# Nanobody substitutions at the strand surface of a Methanothrix OB-fold domain

The surface covered by the nanobody lay mostly on the strands of the target and extended into adjoining loops, mixing aromatic and aliphatic side chains with acidic ones. The target was an OB-fold nucleic acid binding domain protein from an unclassified Methanothrix, and the sequence used may be a single domain of it. All structures and outcomes described here were computed, not measured, and may not reflect real binding.

Target sequence: MRNIGYEGKMVVIEGIIETECPSGCWFIVNDDTGSIYVDILPSNFVIPQKRGEDAKVYGEVVIKDGDPMIIGKMVKISGEIYQ

Starting nanobody sequence: EVQLLESGGGLVQAGDSLRLSCAASGRTSSIYSMGWFRQAPGKEREFVAAIKRSDGSTYYADSVKGRFTISRDNAKNTVYLQMNSLKPEDTAIYYCAASRYYTFVGRDSEELYNYWGQGTQVTVSS

Predicted structure:
């Protein structure tokens, strides 16, 4: 994801789930501008296996080891909301 | 579109050193990071080491810190794993992996990696 914002900014991003951990605690969202790692473990929820589906993610931009990522607070997939 | 070929495996004695190589070919400009995983008989594949292509940042599993070194040669599209002070517990098939995802945060998870080599056997006798 290009230009997702500065560290600490709350954002909404949208894209396709490319891959996720087996327990659904993190996943990669991809759109036509790039990809981003979304971690939802800190928010104490998981998502089911949804590779290939559209997702909207509300969360906080964090810089980890020089790379941007999102701490996901809410995830919407196919009308279902996870938080 | 990206192919990975490991080499350098073999049979060695405990305490010996061995150097693995992984040559990448195809659309190598799309690779953001590369790493090594290993699988011992009857066990799940586990993370060993990873390197970020752009700045050479590295990350190691605790079990290999201080003994193994991952390095790269971007001109040759190759990464290396220098394995020193080998132990019988290091016996495994070693797999090279590459990720096109623009993140190093999930570097120790198999799910981050899009491309995998066929593996090279390392056997350490006691």
């Amino acid at each position: 994801m290009r230009n997702i914002g500065y560290e600490g900014k709350m954002v909404v991003i949208e894209g396709i789930i490319e891959t996720e951990c087996p327990s659904g605690c993190w996943f990669i969202v991809n759109d036509d501008t790039g990809s981003i790692y979304v971690d939802i473990l800190p928010s104490n929820f998981v998502i089911p296996q949804k590779r290939g589906e559209d997702a909207k993610v509300y969360g906080e931009v964090v810089i980890k080891d020089g790379d941007p990522m999102i701490i996901g607070k809410m995830v919407k997939i196919s009308g279902e909301i996870y938080q | 579109e990206v192919q990975l070929l490991e080499s350098g495996g073999g049979l060695v004695q405990a305490g010996d050193s061995l150097r693995l190589s992984c040559a990448a070919s195809g659309r190598t400009s799309s690779i953001y990071s590369m790493g090594w995983f290993r699988q011992a008989p009857g066990k799940e594949r586990e993370f060993v080491a990873a390197i970020k292509r752009s700045d050479g940042s590295t990350y190691y599993a605790d079990s290999v810190k201080g003994r193994f070194t991952i390095s790269r040669d971007n001109a040759k599209n190759t990464v290396y794993l220098q394995m020193n002070s080998l132990k019988p517990e290091d016996t495994a098939i070693y797999y090279c992996a590459a990720s096109r995802y623009y993140t190093f945060v999930g570097r120790d998870s198999e799910e981050l990696y899009n491309y995998w080599g066929q593996g090279t056997q390392v056997t350490v006798s006691s």

Numbering runs sequentially along each chain and follows no antibody scheme. In the starting design, the binder's CDR3 made most of the contacts: Y101 lay against the target's E18, T19 and I28, V105 against its Y37, K64 and M69, and S109 and E111 against its W26. The binder's K52 and R107 formed salt bridges with the target's D67 and D65, respectively. Each mutant was made from the running best and compared with it.

## 1. Mutant T103Q

In a word, the predicted effect of T103Q was unfavorable. The binder's T103, in CDR3, had only grazed the target's I28, Y37 and D67, yet with glutamine the complex could not be modelled with confidence. Such light contacts explained little, although a longer side chain may have been hard to accommodate.

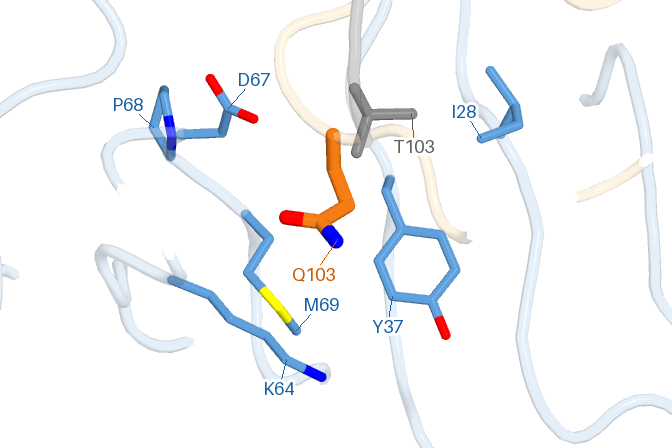
T103Q near the target's I28, Y37 and D67, with the old side chain in gray, the new one in orange and target residues in blue. In every panel, a dashed line is a polar contact in that particular model; the text goes by what most predictions agree on, which may be fewer bonds.

## 2. Mutant Y101I

Consider Y101I, which worsened predicted binding. The binder's tyrosine had rested on the target's E18, T19 and I28, whereas the mutant had no reliable placement. Isoleucine is hydrophobic but short and branched, and probably could not replace a flat ring spanning these residues.

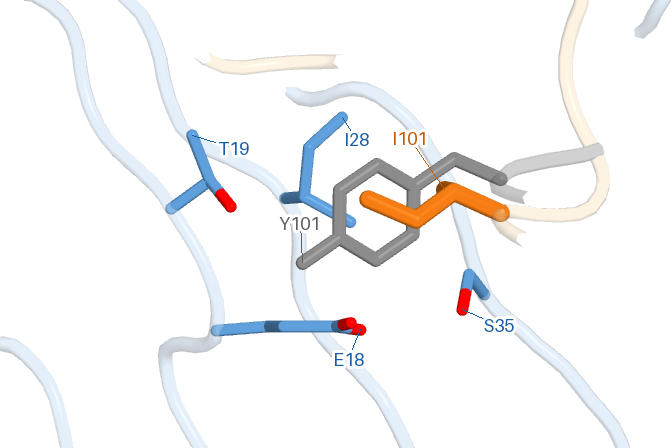
Y101I with the target's E18, T19, I28 and S35.

## 3. Mutant Y102P

Against the running best, Y102P was predicted to bind better. The CDR3 tyrosine had scarcely reached the target's S35, whereas proline packed against it. Hydrogen bonds also appeared from the binder's K52 to the backbone of the target's D65, and from the binder's Y101 to the target's E18. Proline restricts the backbone and may have held the loop in a shape suited to this surface. The substitution was carried forward.

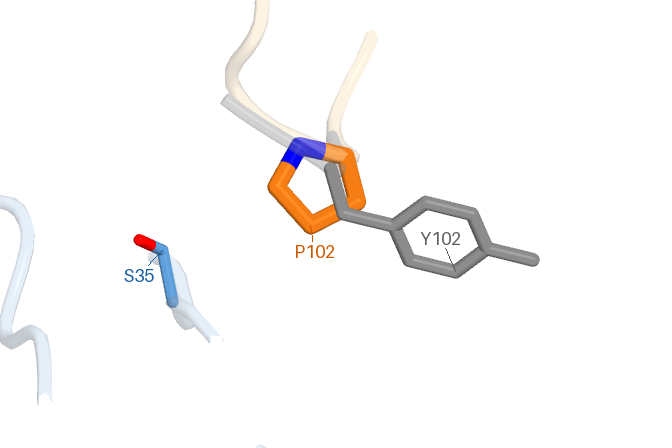
Y102P beside the target's S35.

## 4. Mutant Y101R/L112F

Y101R with L112F was a large predicted loss for binding. The binder's Y101 had both packed on the target and hydrogen-bonded to its E18, while the binder's L112, later in CDR3, had lightly touched the target's W26 and I28. No dependable arrangement emerged for the mutant. Arginine might have paired with the target's glutamate, but any such benefit was insufficient, and the two substitutions could not be judged separately here.

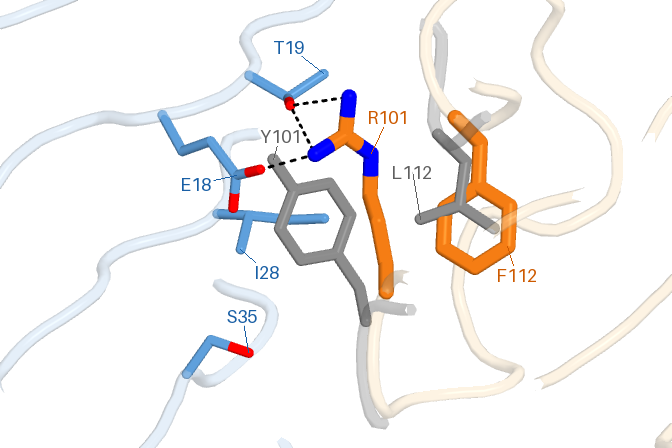
Y101R and L112F with the target's E18, T19, I28 and S35.

## 5. Mutant S57K/G106R

Summed up briefly, S57K with G106R was a predicted improvement. The binder's S57, in CDR2, had made no consistent contact, whereas lysine packed on the target's D65 and formed a salt bridge with it. In CDR3, G106 had only brushed the target's Y37. Arginine lay against the target's W26 and Y37, hydrogen-bonded to Y37 and formed a salt bridge with D39.

Elsewhere, the binder's F104 gained packing on the target's D65, and its L112 on the target's W26 and I28. The binder's V105 lost the target's M69, and its R107 lost the salt bridge to the target's D65. Both new side chains brought positive charge to acidic sites, a plausible source of the gain, though neither could be credited alone. Both were retained.

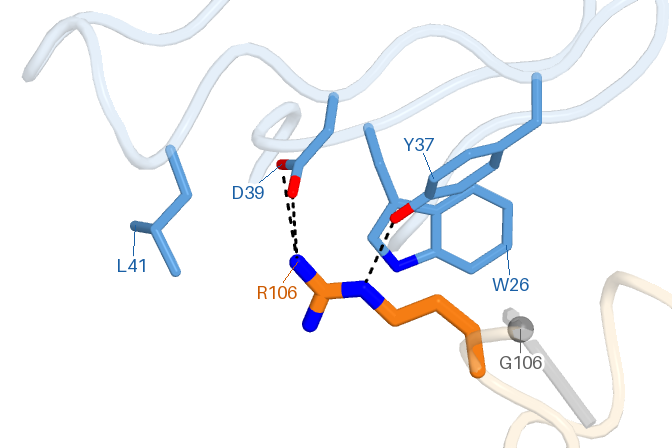
G106R with the target's W26, Y37, D39 and L41.

## 6. Mutant K57R/T103Y

Consider next K57R with T103Y, which greatly worsened modelled binding. The binder's residue 57 exchanged its contacts with the target's D65 for a salt bridge with D67. Its residue 103 left the target's Y37, packed on I36 and D67, and hydrogen-bonded to the backbone of S35. The binder's Y32, P102 and F104 all lost packing. The bulky tyrosine may have displaced its neighbors, but the arginine could also have contributed.

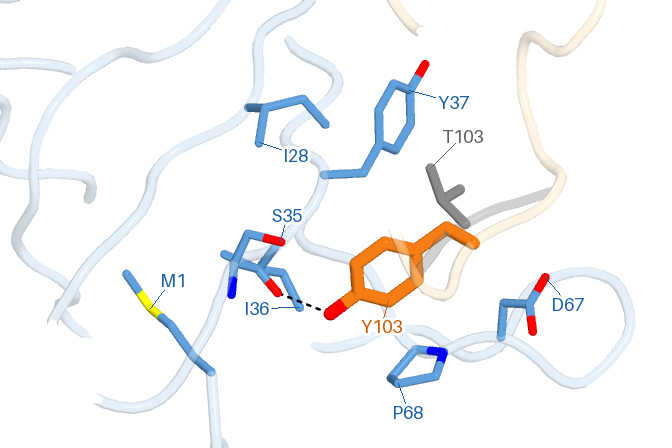
T103Y among the target's I28, S35, I36, Y37 and D67.

## 7. Mutant L112P

Relative to the running best, L112P was computed to be far worse. The binder's leucine had packed on the target's W26 and I28, but proline reached only W26. The binder's K57 lost its salt bridge, Y101 lost the target's T19, and F104 lost its packing on the target's D65. Restored bonds from the binder's F104 backbone to the target's D67, and from its R107 to the target's D65, did not compensate. Such scattered changes suggested that proline had distorted CDR3.

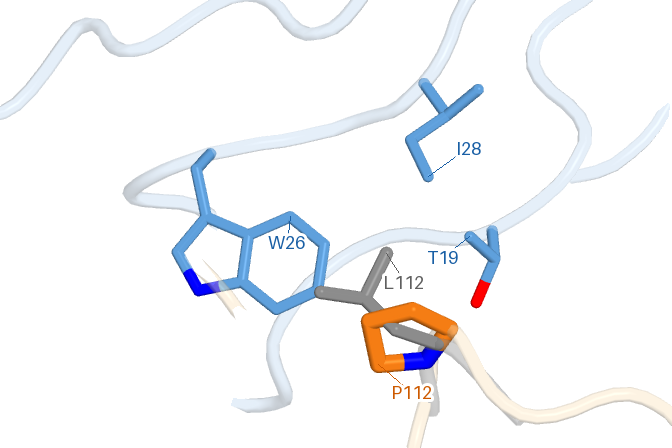
L112P with the target's T19, W26 and I28.

## 8. Mutant Y101D

Y101D was a heavy loss for predicted binding. The binder's ring no longer covered the target's E18, T19 and I28, and the nanobody could not be placed with confidence. Aspartate offers little packing surface, and its charge would probably be unwelcome beside the target's E18.

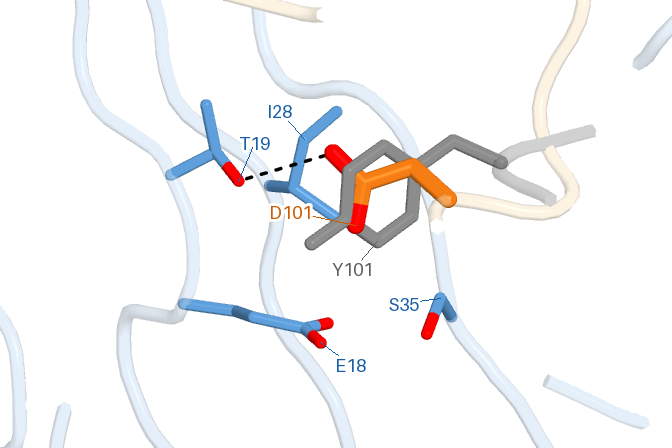
Y101D with the target's E18, T19, I28 and S35.

## 9. Mutant F104Y

In a word, F104Y was neutral in the prediction. The CDR3 phenylalanine had packed on the target's D65, which tyrosine only skimmed. The binder's Y101 and E111 gained packing on the target's S35 and E20, respectively, while its K57 and L112 lost theirs. The added hydroxyl apparently redistributed contacts without net benefit, and the running best kept phenylalanine.

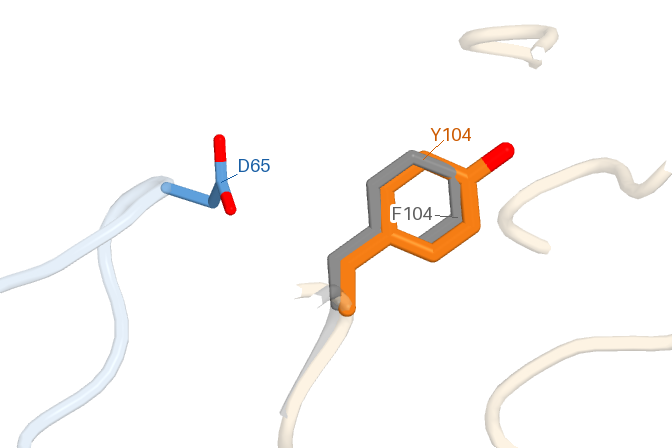
F104Y beside the target's D65.

## 10. Mutant Y101K

Y101K, in turn, sharply worsened predicted binding. The binder's packing on the target's E18, T19 and I28 gave way to an uncertain placement. Since lysine failed as aspartate had, a charge complementary to the target's E18 seemed no substitute for the ring.

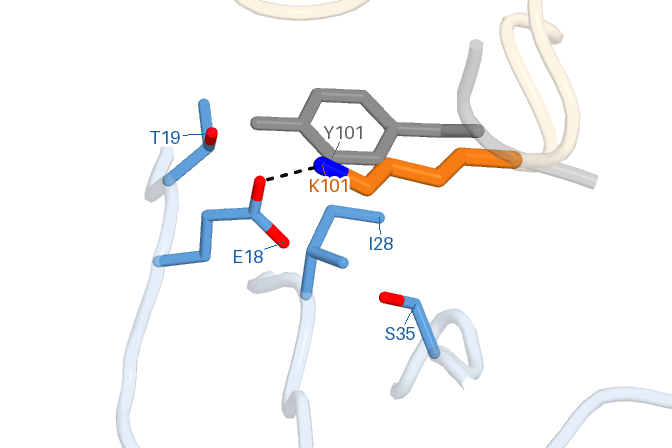
Y101K with the target's E18, T19, I28 and S35.

## 11. Mutant Y101E/V105G

Compared with the running best, Y101E with V105G was predicted to be much worse. The pair removed the binder's ring from the target's E18, T19 and I28, and its valine side chain from the target's Y37 and K64. No trustworthy complex resulted. Given the earlier results at position 101, the glutamate might have sufficed, so the cost of the glycine remained unknown.

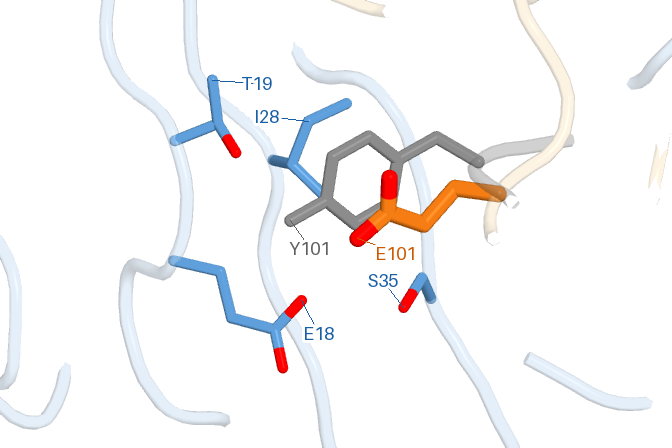
Y101E with the target's E18, T19, I28 and S35.

## 12. Mutant Y32W/R100N

Y32W with R100N was a predicted loss for binding. The binder's Y32, in CDR1, had packed on the target's D67 and hydrogen-bonded to it, and tryptophan kept only the packing. The binder's R100, in CDR3, had formed a salt bridge with the target's E18, whereas asparagine found no stable partner. The binder's F104 also lost its packing on the target's D65. Each substitution removed a polar bond to a carboxylate, so either or both may have been responsible.

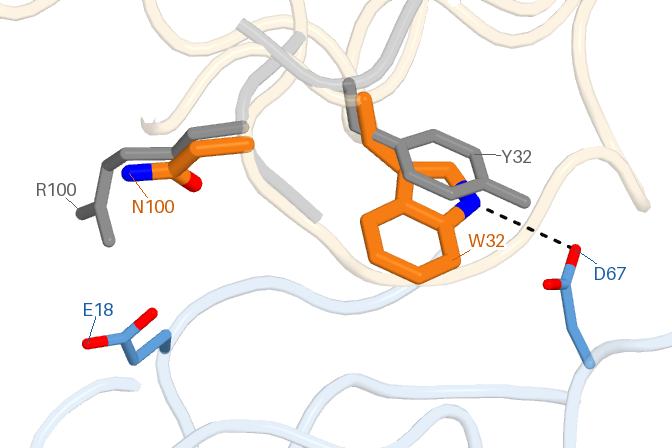
Y32W and R100N with the target's E18 and D67.

## 13. Mutant R106K

Put briefly, R106K left predicted binding about the same. The binder's lysine still packed on the target's W26 and Y37, but lacked arginine's hydrogen bond to Y37 and salt bridge with D39. This suggested that a long, positively charged side chain across the aromatic pair mattered more than those particular bonds. Arginine stayed in the running best.

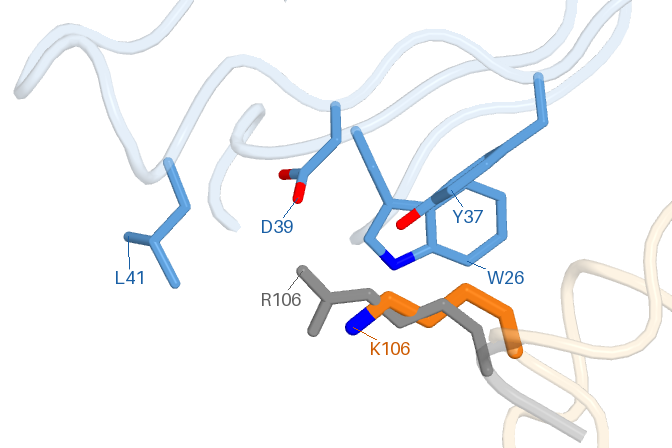
R106K with the target's W26, Y37, D39 and L41.

## 14. Mutant Y101L

Consider Y101L, which markedly worsened computed binding. With leucine replacing the binder's tyrosine over the target's E18, T19 and I28, no confident model was obtained. Like isoleucine, leucine supplied hydrophobic bulk but neither a flat face nor a hydroxyl, so nonpolar character alone appeared inadequate.

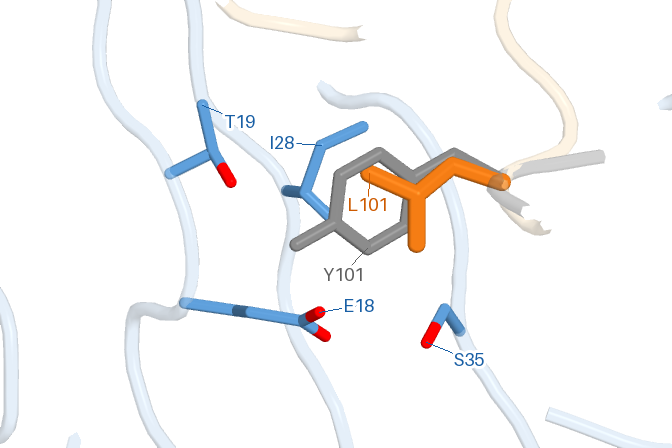
Y101L with the target's E18, T19, I28 and S35.

## 15. Mutant K57R/S109Y

Set against the running best, K57R with S109Y was modelled as worse. The binder's arginine preserved the packing and salt bridge at the target's D65, and its new CDR3 tyrosine contacted the target's W26 as serine had. However, the binder's L112 lost the target's W26 and I28. The larger residue 109 may have crowded out the leucine, although an effect of K57R could not be excluded.

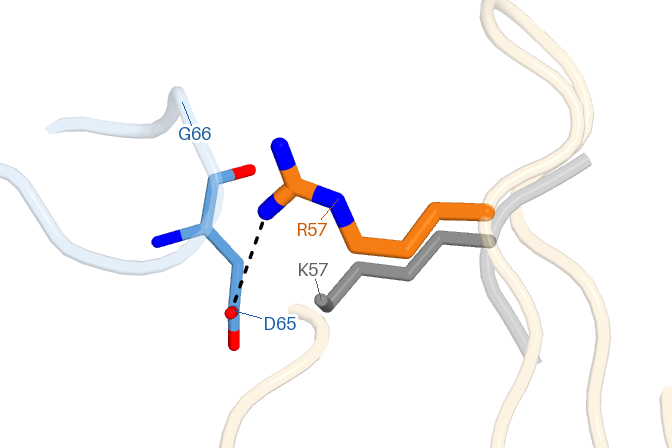
K57R with the target's D65 and G66.

## 16. Mutant Y101I

Y101I, now made on a running best containing K57, P102 and R106, was a large predicted loss for binding. This time the contacts could be read: isoleucine packed on the target's I28 but no longer on E18 or T19, and the binder's F104 lost the target's D65. The shorter side chain thus covered only the hydrophobic part of the site, supporting the inference that tyrosine's reach mattered.

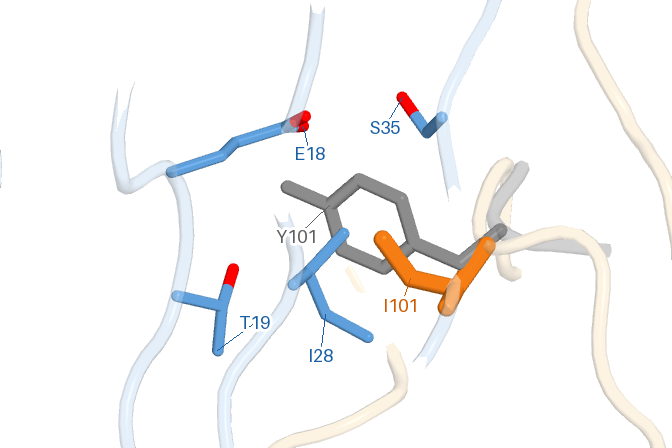
Y101I with the target's E18, T19, I28 and S35.

## 17. Mutant T103L/E111W

In short, T103L with E111W was strongly unfavorable in the prediction. The binder's T103 had packed on the target's Y37, while its E111, also in CDR3, had packed on the target's P22 and W26 and made a backbone hydrogen bond to T19. The mutant had no convincing placement. Both replacements were larger, so crowding was plausible, but it could not be assigned to either site.

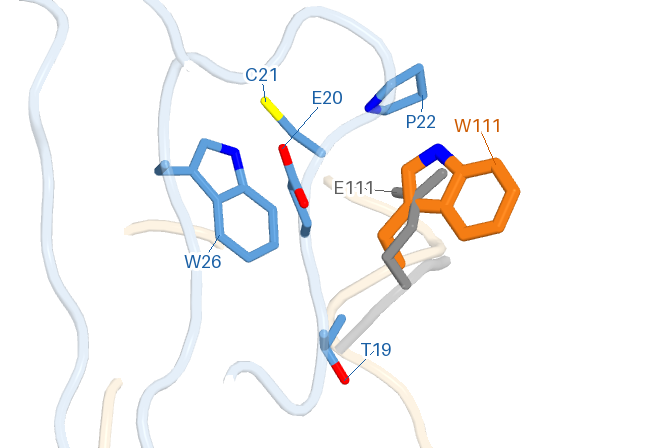
E111W with the target's T19, E20, P22 and W26.

## 18. Mutant K52R

Consider K52R, which improved predicted binding. Like lysine, the CDR2 arginine hydrogen-bonded to the backbone of the target's D65 and formed a salt bridge with its D67, while the binder's F104 lost its packing on the target's D65. The contacts therefore did not explain the gain, although the broad guanidinium group may have served both partners with better geometry. The substitution was carried forward.

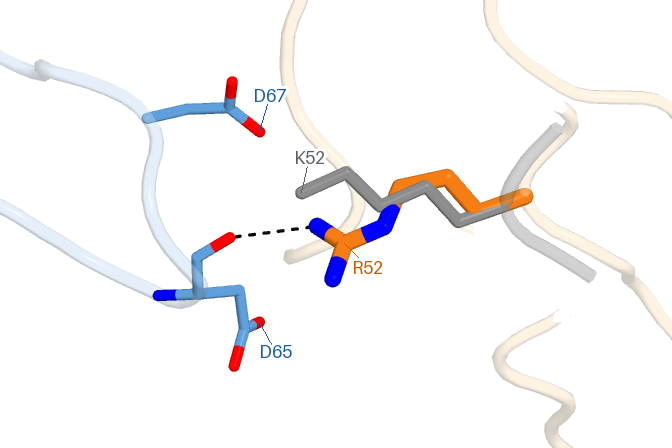
K52R with the target's D65 and D67.

## 19. Mutant L112F

Against the running best, L112F was predicted to be worse. The binder's leucine had made slight contact with the target's W26 and I28, and phenylalanine retained only a slight contact with W26. As with proline, the target's I28 was lost, suggesting that leucine's shape suited this position, though contacts so light were weak evidence.

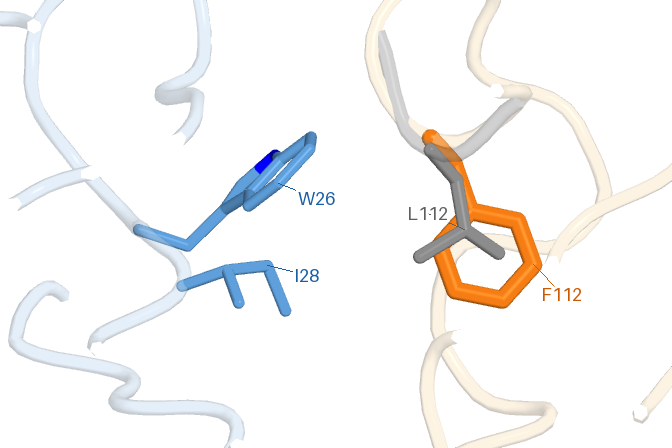
L112F with the target's W26 and I28.

## The best design and the preferences of the target

The best design was mutant 18, which carried K52R, S57K, Y102P and G106R. It had a confidently modelled interface and was predicted to bind far better than the starting nanobody.

Final nanobody sequence: EVQLLESGGGLVQAGDSLRLSCAASGRTSSIYSMGWFRQAPGKEREFVAAIRRSDGKTYYADSVKGRFTISRDNAKNTVYLQMNSLKPEDTAIYYCAASRYPTFVRRDSEELYNYWGQGTQVTVSS

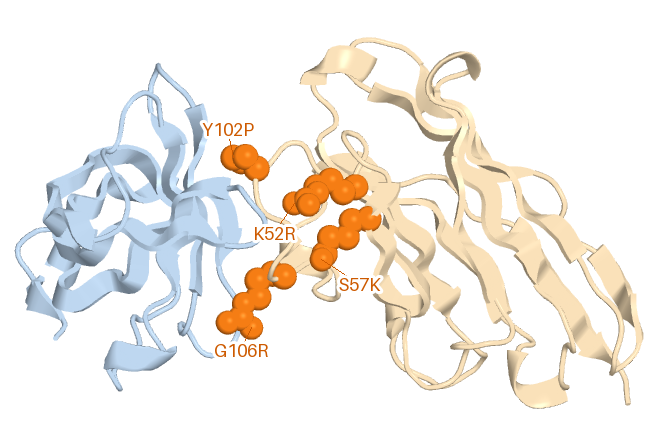
The final complex, with the target in pale blue, the binder in pale orange and side chains that differ from the start as orange spheres.

The predictions favored, most clearly, tyrosine at binder position 101, spanning the target's E18, T19 and I28 and hydrogen-bonding to E18. They also favored positive and hydrogen-bonding groups at the target's acidic residues: the binder's R52 and K57 at the target's D65 and D67, its Y32 at the target's D67, and its R100 at the target's E18. Of these, only R52 was tested alone. Binder position 106 suited a long basic side chain across the target's W26 and Y37, with arginine and lysine about equal.

Elsewhere in CDR3, the predictions favored proline at 102, the compact threonine at 103 and leucine at 112, while 104 accepted phenylalanine or tyrosine. The binder's V105, S109 and E111 completed the packing and were changed only in unfavorable double mutants. The substitutions to avoid, on this computed evidence, were aliphatic or charged residues at 101, proline or phenylalanine at 112 and, less certainly, larger side chains at 103, 109 and 111.